Nanobody variants against a glutathione S-transferase C-terminal domain

This site asked a binder to cover nonpolar and aromatic side chains on several helices while also accommodating nearby carboxylates and exposed loop backbone. The target was a glutathione S-transferase subfamily 4 C-terminal domain-containing protein from Gammaproteobacteria.

Target sequence: MRSDLMPIREERPTDVVFAGAKKAPLTAEGKASAEKLFAMAEHLLVLGQPNLFGEWCIADTDLALMINRLVLHGDEVPERLVDYATFQWQRASVQRFIALSAKQSG

Starting nanobody: QVQLVESGGALVQPGGSLRLSCAASGFTSDTLYDRWYRQAPGKEREWVAGIAGPGGSTSYEDSVEGRFTISRDDARNTVYLQMNSLKPEDTAVYYCTKLTIDYSTYRLEYYWGQGTQVTVSS

Computed backbone of the complex, before any changes:
Amino acid sequence: MRSDLMPIREERPTDVVFAGAKKAPLTAEGKASAEKLFAMAEHLLVLGQPNLFGEWCIADTDLALMINRLVLHGDEVPERLVDYATFQWQRASVQRFIALSAKQSG
Amino acid sequence: QVQLVESGGALVQPGGSLRLSCAASGFTSDTLYDRWYRQAPGKEREWVAGIAGPGGSTSYEDSVEGRFTISRDDARNTVYLQMNSLKPEDTAVYYCTKLTIDYSTYRLEYYWGQGTQVTVSS
């Protein structure tokens, strides 16, 4: 995970994802970090393709979680990335991970 | 029991305006996004505009930015699309959608309305 994405992790911590927590609006640093995430993700994703590399891999879960830190807070996210992250979120393996993480957080 | 119902589609002359409404009922899950899509005959469905549930941040497809405005009335559970300076290429069936999250299951769901026809023609 790149250090230039740390502002997203700091400003949208996992309780946004697992407990619906509301945080302050993104700072300039958070917005810049989000733009870098979006550019990277859009560069890596082939239009209409559900997984980064054709087949599902753990990187898809990591990317979906990073994007969903923003989506679940209602930040502005490009529609393609909302759809990608939403699709990955529905996977059984991801849902099991979310359920375990929410239990430990809550 | 959950339902999205679009209304306001009509025949209008180029340069005219319309306001579409999307009334939501029966939802118990939290809304993440409300969106409008459109589909012209023989074309693929395309995204038009979106508004985030929390915070109300709006976004638009390039071809409609500056002409269309999405808004939401939380008290009436209704999303609007104000369409100004309408052009023949805006002719399409317009659909509203809602993306929700159920925090008891952490599942996301998309919901779609039935569509409303907008026709821009002299």

Structures and binding changes alike came from computer prediction, with nothing measured in the lab. Numbering ran sequentially along each chain, not by an antibody scheme. Every swap was in the nanobody, and each variant was built on and compared with the current lead, initially the starting design.

The first variant combined T58I, S59L, Y106W and R107E. In CDR3, Tyr106 lay against target Phe18, Ile98 and Ala102 and hydrogen-bonded to the Phe18 backbone. The other three residues only grazed the target. The calculation strongly disfavored the set and gave no reliable pose. Tryptophan may have been too bulky, but its effect was not isolated.

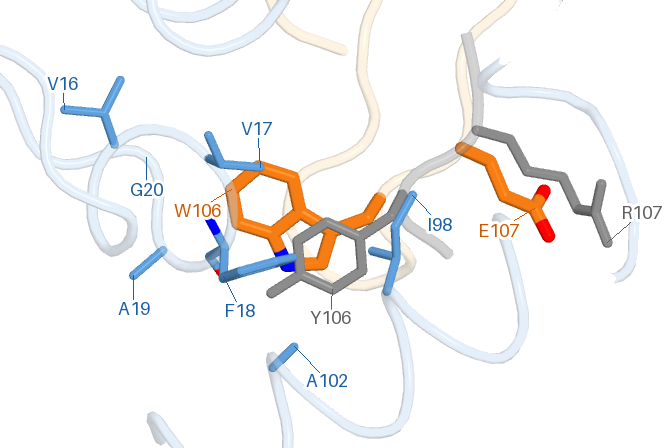
Y106W and R107E overlaid on the lead's pose near target Phe18, Ile98 and Ala102, with old side chains gray, new ones orange and target residues blue. Here and below, any dashes link polar atoms that lie close in one sampled model; the text follows the consensus of the predictions, so the two can differ.

R35Y and Y110L replaced two partners of target Asp83, which formed a salt bridge with Arg35 in CDR1 and a hydrogen bond with Tyr110 in CDR3. This variant was a poorer predicted binder and could not be placed with confidence. Leaving the carboxylate without its positive partner was a plausible cost.

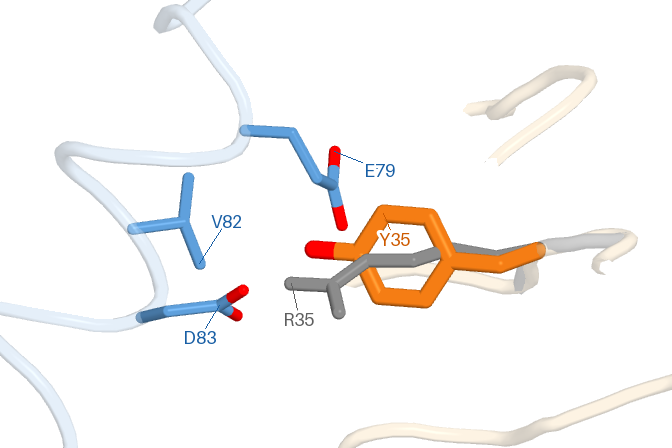
R35Y overlaid on the lead's pose beside target Glu79, Val82 and Asp83.

L99Y and Y110R changed two CDR3 residues near target Thr86. Leu99 brushed it and Val82, while Tyr110 rested on it and bonded to Asp83. A large predicted loss followed, with no dependable pose. An added positive charge near the acid was apparently not enough, at least alongside a larger residue 99.

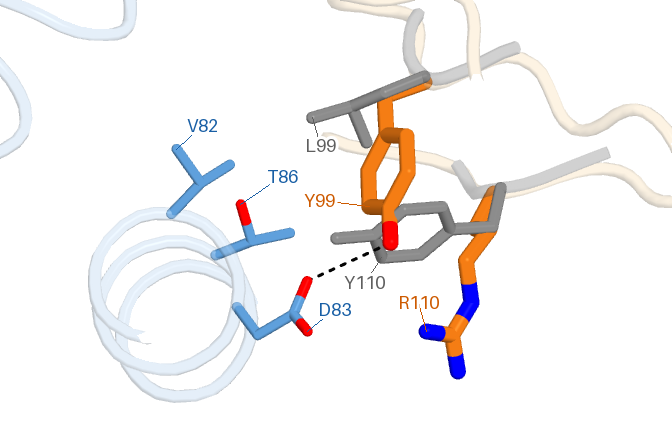
L99Y and Y110R with target Val82, Asp83 and Thr86.

The next variant carried L32F, Y33P, S57Y and T105R. In CDR1, Leu32 touched target Leu72, and Tyr33 covered target Val71 and Val82 while bonding to the Asp75 backbone. Ser57 met target Glu76, and Thr105 skimmed target Gln95. The swaps were predicted to impair binding severely, leaving the pose uncertain. Proline could supply neither the ring surface nor the hydroxyl of Tyr33, making it one suspect.

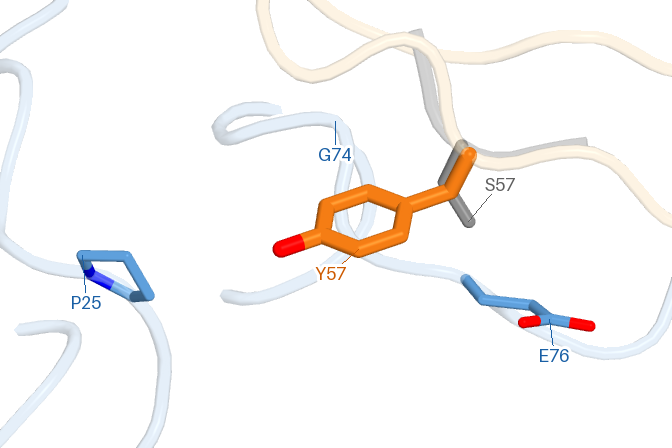
S57Y overlaid on the lead's pose near target Pro25, Gly74 and Glu76.

S57M, Y103R, Y106W and Y110F altered the CDR2 contact with target Glu76 and three CDR3 tyrosines, which reached target Gly20, Phe18 and Asp83 respectively. The result was a much poorer predicted binder without a settled pose. Trp106 had again appeared in a disfavored set, though again with other swaps.

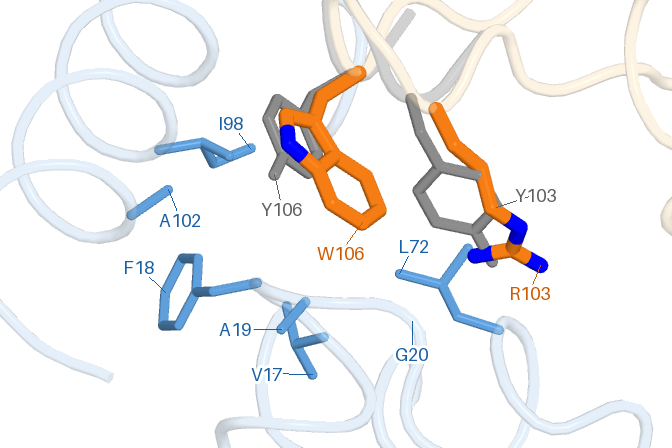
Y106W and Y103R among target Phe18, Gly20, Leu72 and Ile98.

R35E reversed the charge facing target Asp83 and Glu79, and R107N replaced a residue that scarcely reached target Gln90 and Gln95. The pair was predicted to be highly damaging. No reliable complex emerged, but repulsion between Glu35 and the target's acids was a likely reason.

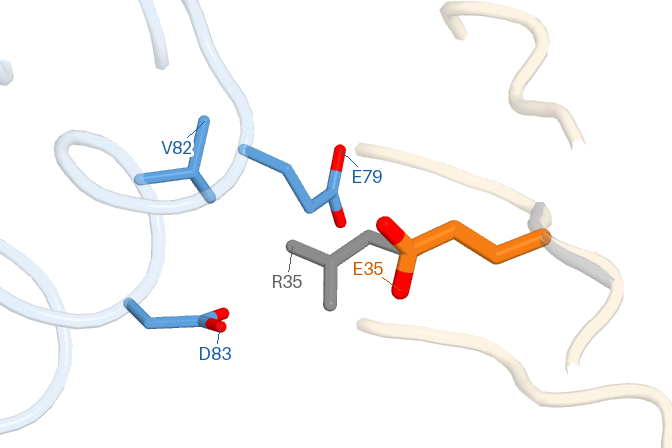
R35E overlaid on the lead's pose facing target Glu79, Val82 and Asp83.

S59D alone changed a CDR2 serine that only grazed target Glu76. The predicted loss was large, and the pose became uncertain. Even at the rim, a new carboxylate may have been repelled by this acidic surface.

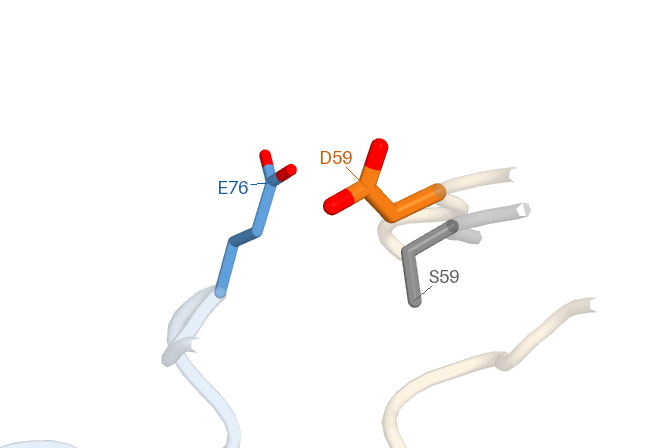
S59D beside target Glu76.

S57T, T58S, Y106F and L108F came together. Ser57 and, faintly, Thr58 touched target Glu76, Tyr106 bonded to the target Phe18 backbone, and Leu108 in CDR3 lay on target Thr86 and Trp89. The calculation strongly favored this variant, which became the current lead with all four swaps. Phe108 kept the leucine's contacts and added packing against target Asn68, Val71, Leu72 and Gln90. Phe106 kept its packing but lost the bond to target Phe18, while the contacts at 57 and 58 were unchanged. Elsewhere, Tyr33 reached target Gly74, and Tyr110 traded packing on target Thr86 for a hydrogen bond. A ring at 108 spanning two helices was the likeliest explanation, although no variant tested it alone.

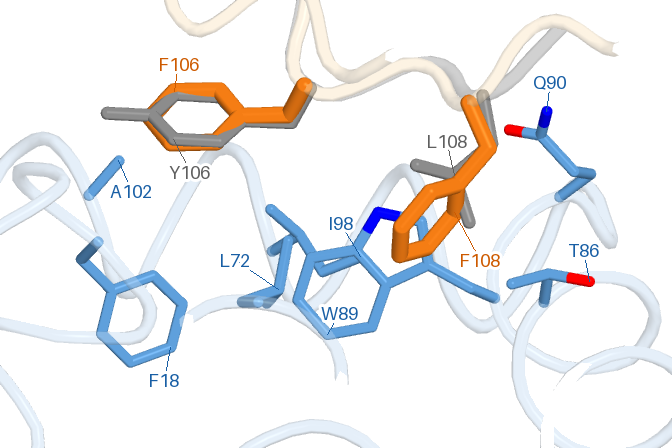
Y106F and L108F against target Phe18, Leu72, Thr86, Trp89 and Ile98.

F106G removed the ring lying on target Phe18, Ile98 and Ala102. It was predicted to impair binding greatly and yielded no trustworthy pose. The ring probably buried this nonpolar patch, and flexible glycine may also have loosened the backbone that bonded to target Trp89 and Gln95.

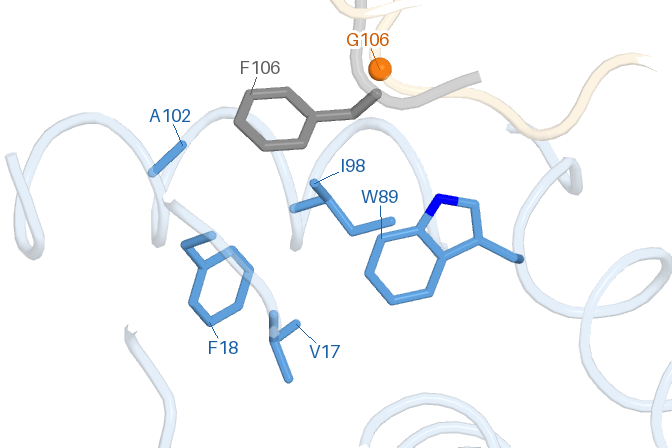
F106G overlaid on the lead's pose near target Phe18, Trp89, Ile98 and Ala102.

G53V and R107Y replaced a CDR2 glycine, bonded backbone to backbone with target Gly74, and the arginine skirting target Gln90 and Gln95. The calculation disfavored the pair. Tyr107 settled against target Gln90, but Val53 held no steady contact. Tyr33 lost its packing on target Val71 and Gly74, and Phe106 gained target Ala19 but lost its bond to Gln95. A side chain at 53 may have hindered the loop's close approach.

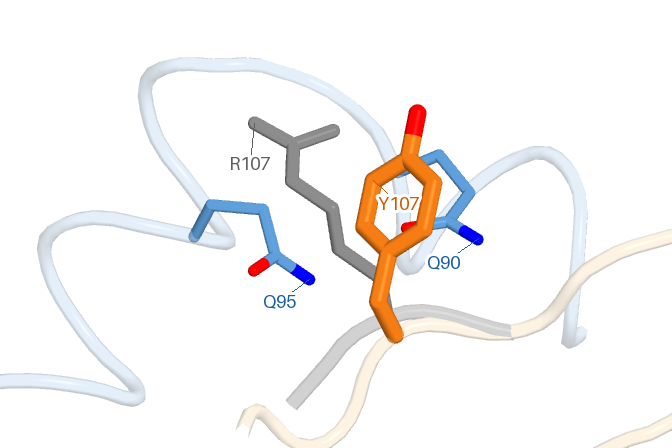
R107Y with target Gln90 and Gln95.

Y33F, I101L, R107H and Y110R followed. Tyr33 had bonded to the target Asp75 backbone and Tyr110 to target Asp83 and Thr86, while Ile101 in CDR3 touched target Leu72 and Arg107 was peripheral. This was a far poorer predicted binder, with an unresolved pose. Removing the Tyr33 hydroxyl was one possible cause among several.

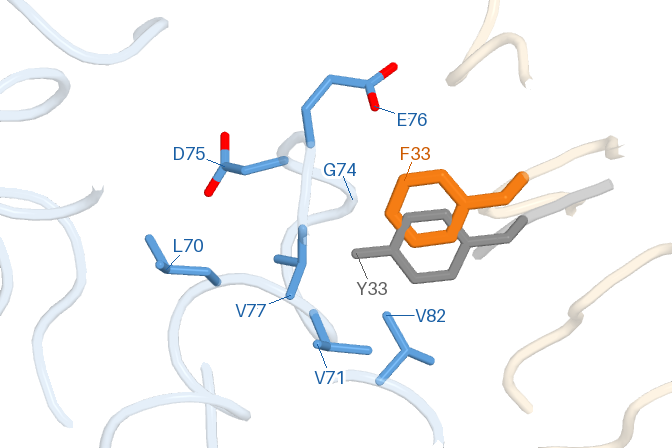
Y33F near target Val71, Gly74, Asp75 and Val82.

G53Y, Y103I, F108I and Y110R changed residues that met target Gly74, Gly20, the Leu72 and Trp89 patch, and Asp83 respectively. Together they were predicted to be very damaging, and no credible pose was found. Crowding at 53 and reduced aromatic surface in CDR3 could both have contributed.

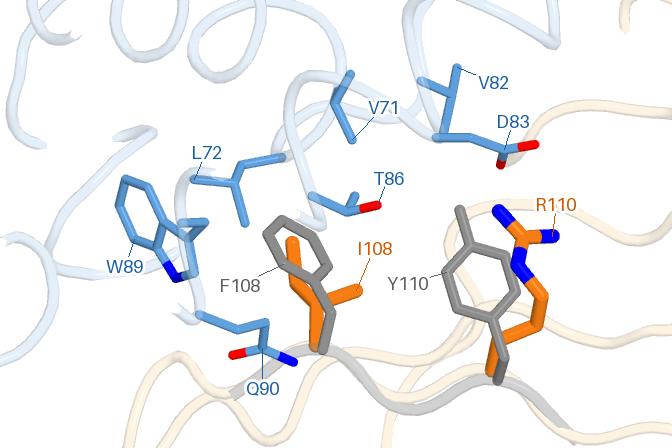
F108I and Y110R overlaid on the lead's pose near target Leu72, Asp83, Thr86 and Trp89.

F106Y returned a hydroxyl to the ring on target Phe18, and Y110H replaced the tyrosine bonded to target Asp83 and Thr86. The pair brought a predicted gain and was carried into the current lead. Tyr106 recovered its bond to the target Phe18 backbone with packing intact, whereas His110 made no lasting contact. The restored bond may have driven the gain, though the swaps were not separated. Tyr110's bonds appeared dispensable in this setting.

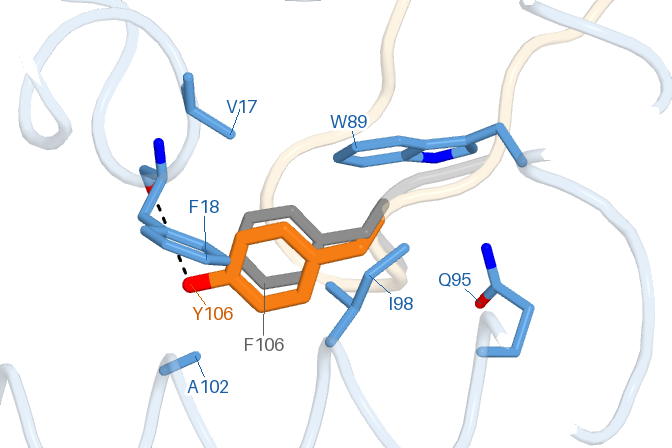
F106Y among target Phe18, Trp89, Gln95 and Ile98.

P54A changed a CDR2 proline that had touched target His73 and Gly74 at the start but had no steady contact in the current lead. The swap was predicted to be advantageous and was kept. Ala54 nestled against both residues and formed a backbone hydrogen bond with target Gly74. Binder Ala52 gained contact with target Glu76, while binder Tyr37 lost a bond to target Glu79. Unlike proline, alanine has a backbone NH and no constraining ring, which probably helped the two loops pair.

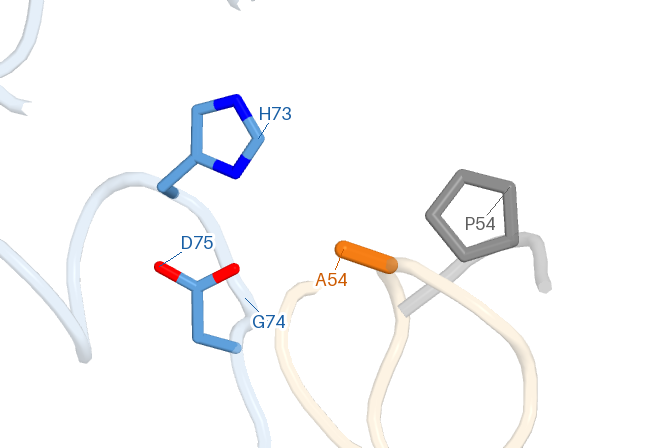
P54A near target His73, Gly74 and Asp75, with the old binder overlaid on the new pose.

G53S and A54P changed both residues whose backbones bonded to target Gly74. The calculation heavily disfavored them. Ser53 and Pro54 only brushed the target loop, both bonds vanished, and the Ala52 and Tyr37 changes reversed. The predicted loss exceeded the gain from P54A, suggesting that serine at 53 carried a cost of its own.

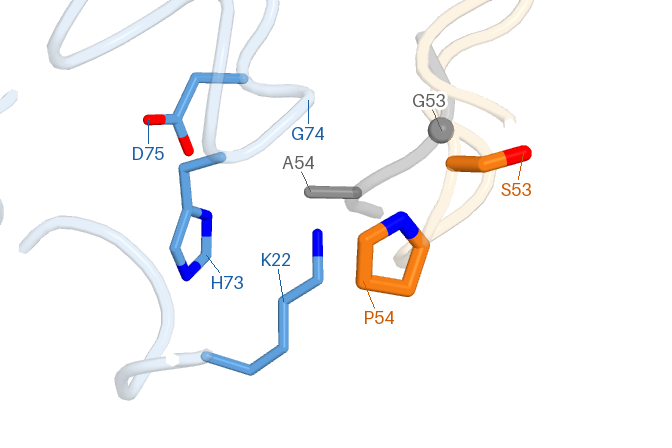
A54P and G53S beside target Lys22, His73, Gly74 and Asp75.

R35M, A52Q, T57H and Y103V were combined. Arg35 paired with target Asp83, and Ala52 and Thr57 touched target Glu76. Tyr103 by now lay along target Phe18, Ala19 and Gly20 and bonded to the Val16 backbone. The predicted loss was large, with no secure pose. Removal of the salt bridge or the tyrosine could have been responsible.

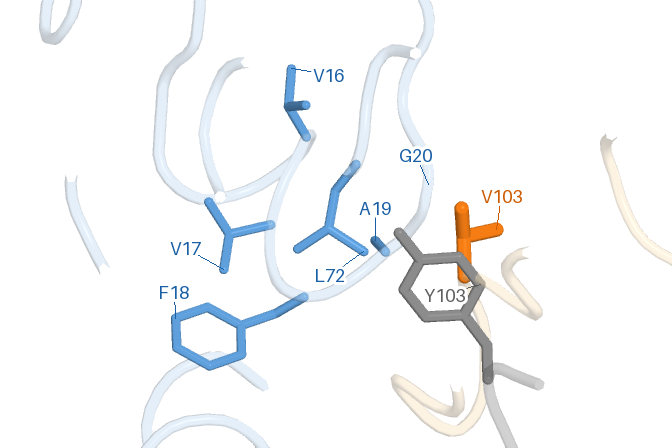
Y103V overlaid on the lead's pose near target Val16, Phe18, Ala19 and Gly20.

The best design overall was the lead produced by P54A, differing from the start by P54A, S57T, T58S, L108F and Y110H. It was a far better predicted binder than the start, with a confidently modelled interface.

Final nanobody: QVQLVESGGALVQPGGSLRLSCAASGFTSDTLYDRWYRQAPGKEREWVAGIAGAGGTSSYEDSVEGRFTISRDDARNTVYLQMNSLKPEDTAVYYCTKLTIDYSTYRFEHYWGQGTQVTVSS

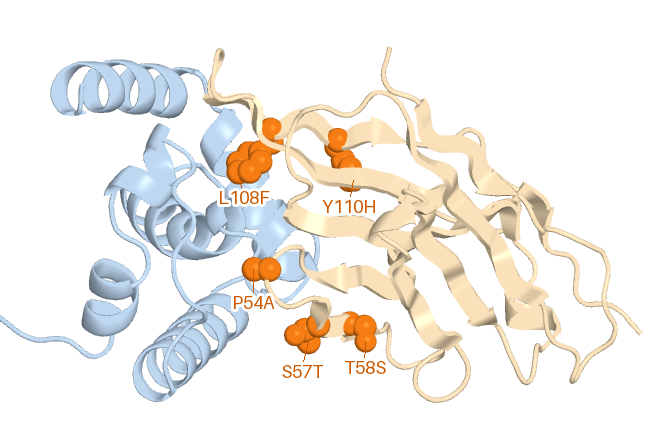
The final complex, with the target pale blue, the binder pale orange and side chains that differ from the start as orange spheres.

The predictions favored a binder with aromatic CDR3 residues: Phe108 across target Val71, Leu72 and Trp89, and a ring at 106, probably best as tyrosine, on target Phe18, Ile98 and Ala102. In CDR2 they favored small residues, Gly53 and Ala54, whose backbones could reach target Gly74. Every lead also kept Tyr33 on target Val71 and the Asp75 backbone, Tyr103 by target Gly20, and a positive Arg35 opposite target Asp83, though none of these was changed alone. Position 110 did not require tyrosine. Single swaps argued against glycine at 106, aspartate at 59 and proline at 54. Combined swaps cautioned, less directly, against a side chain at 53, an acid at 35, tryptophan at 106 and arginine at 110.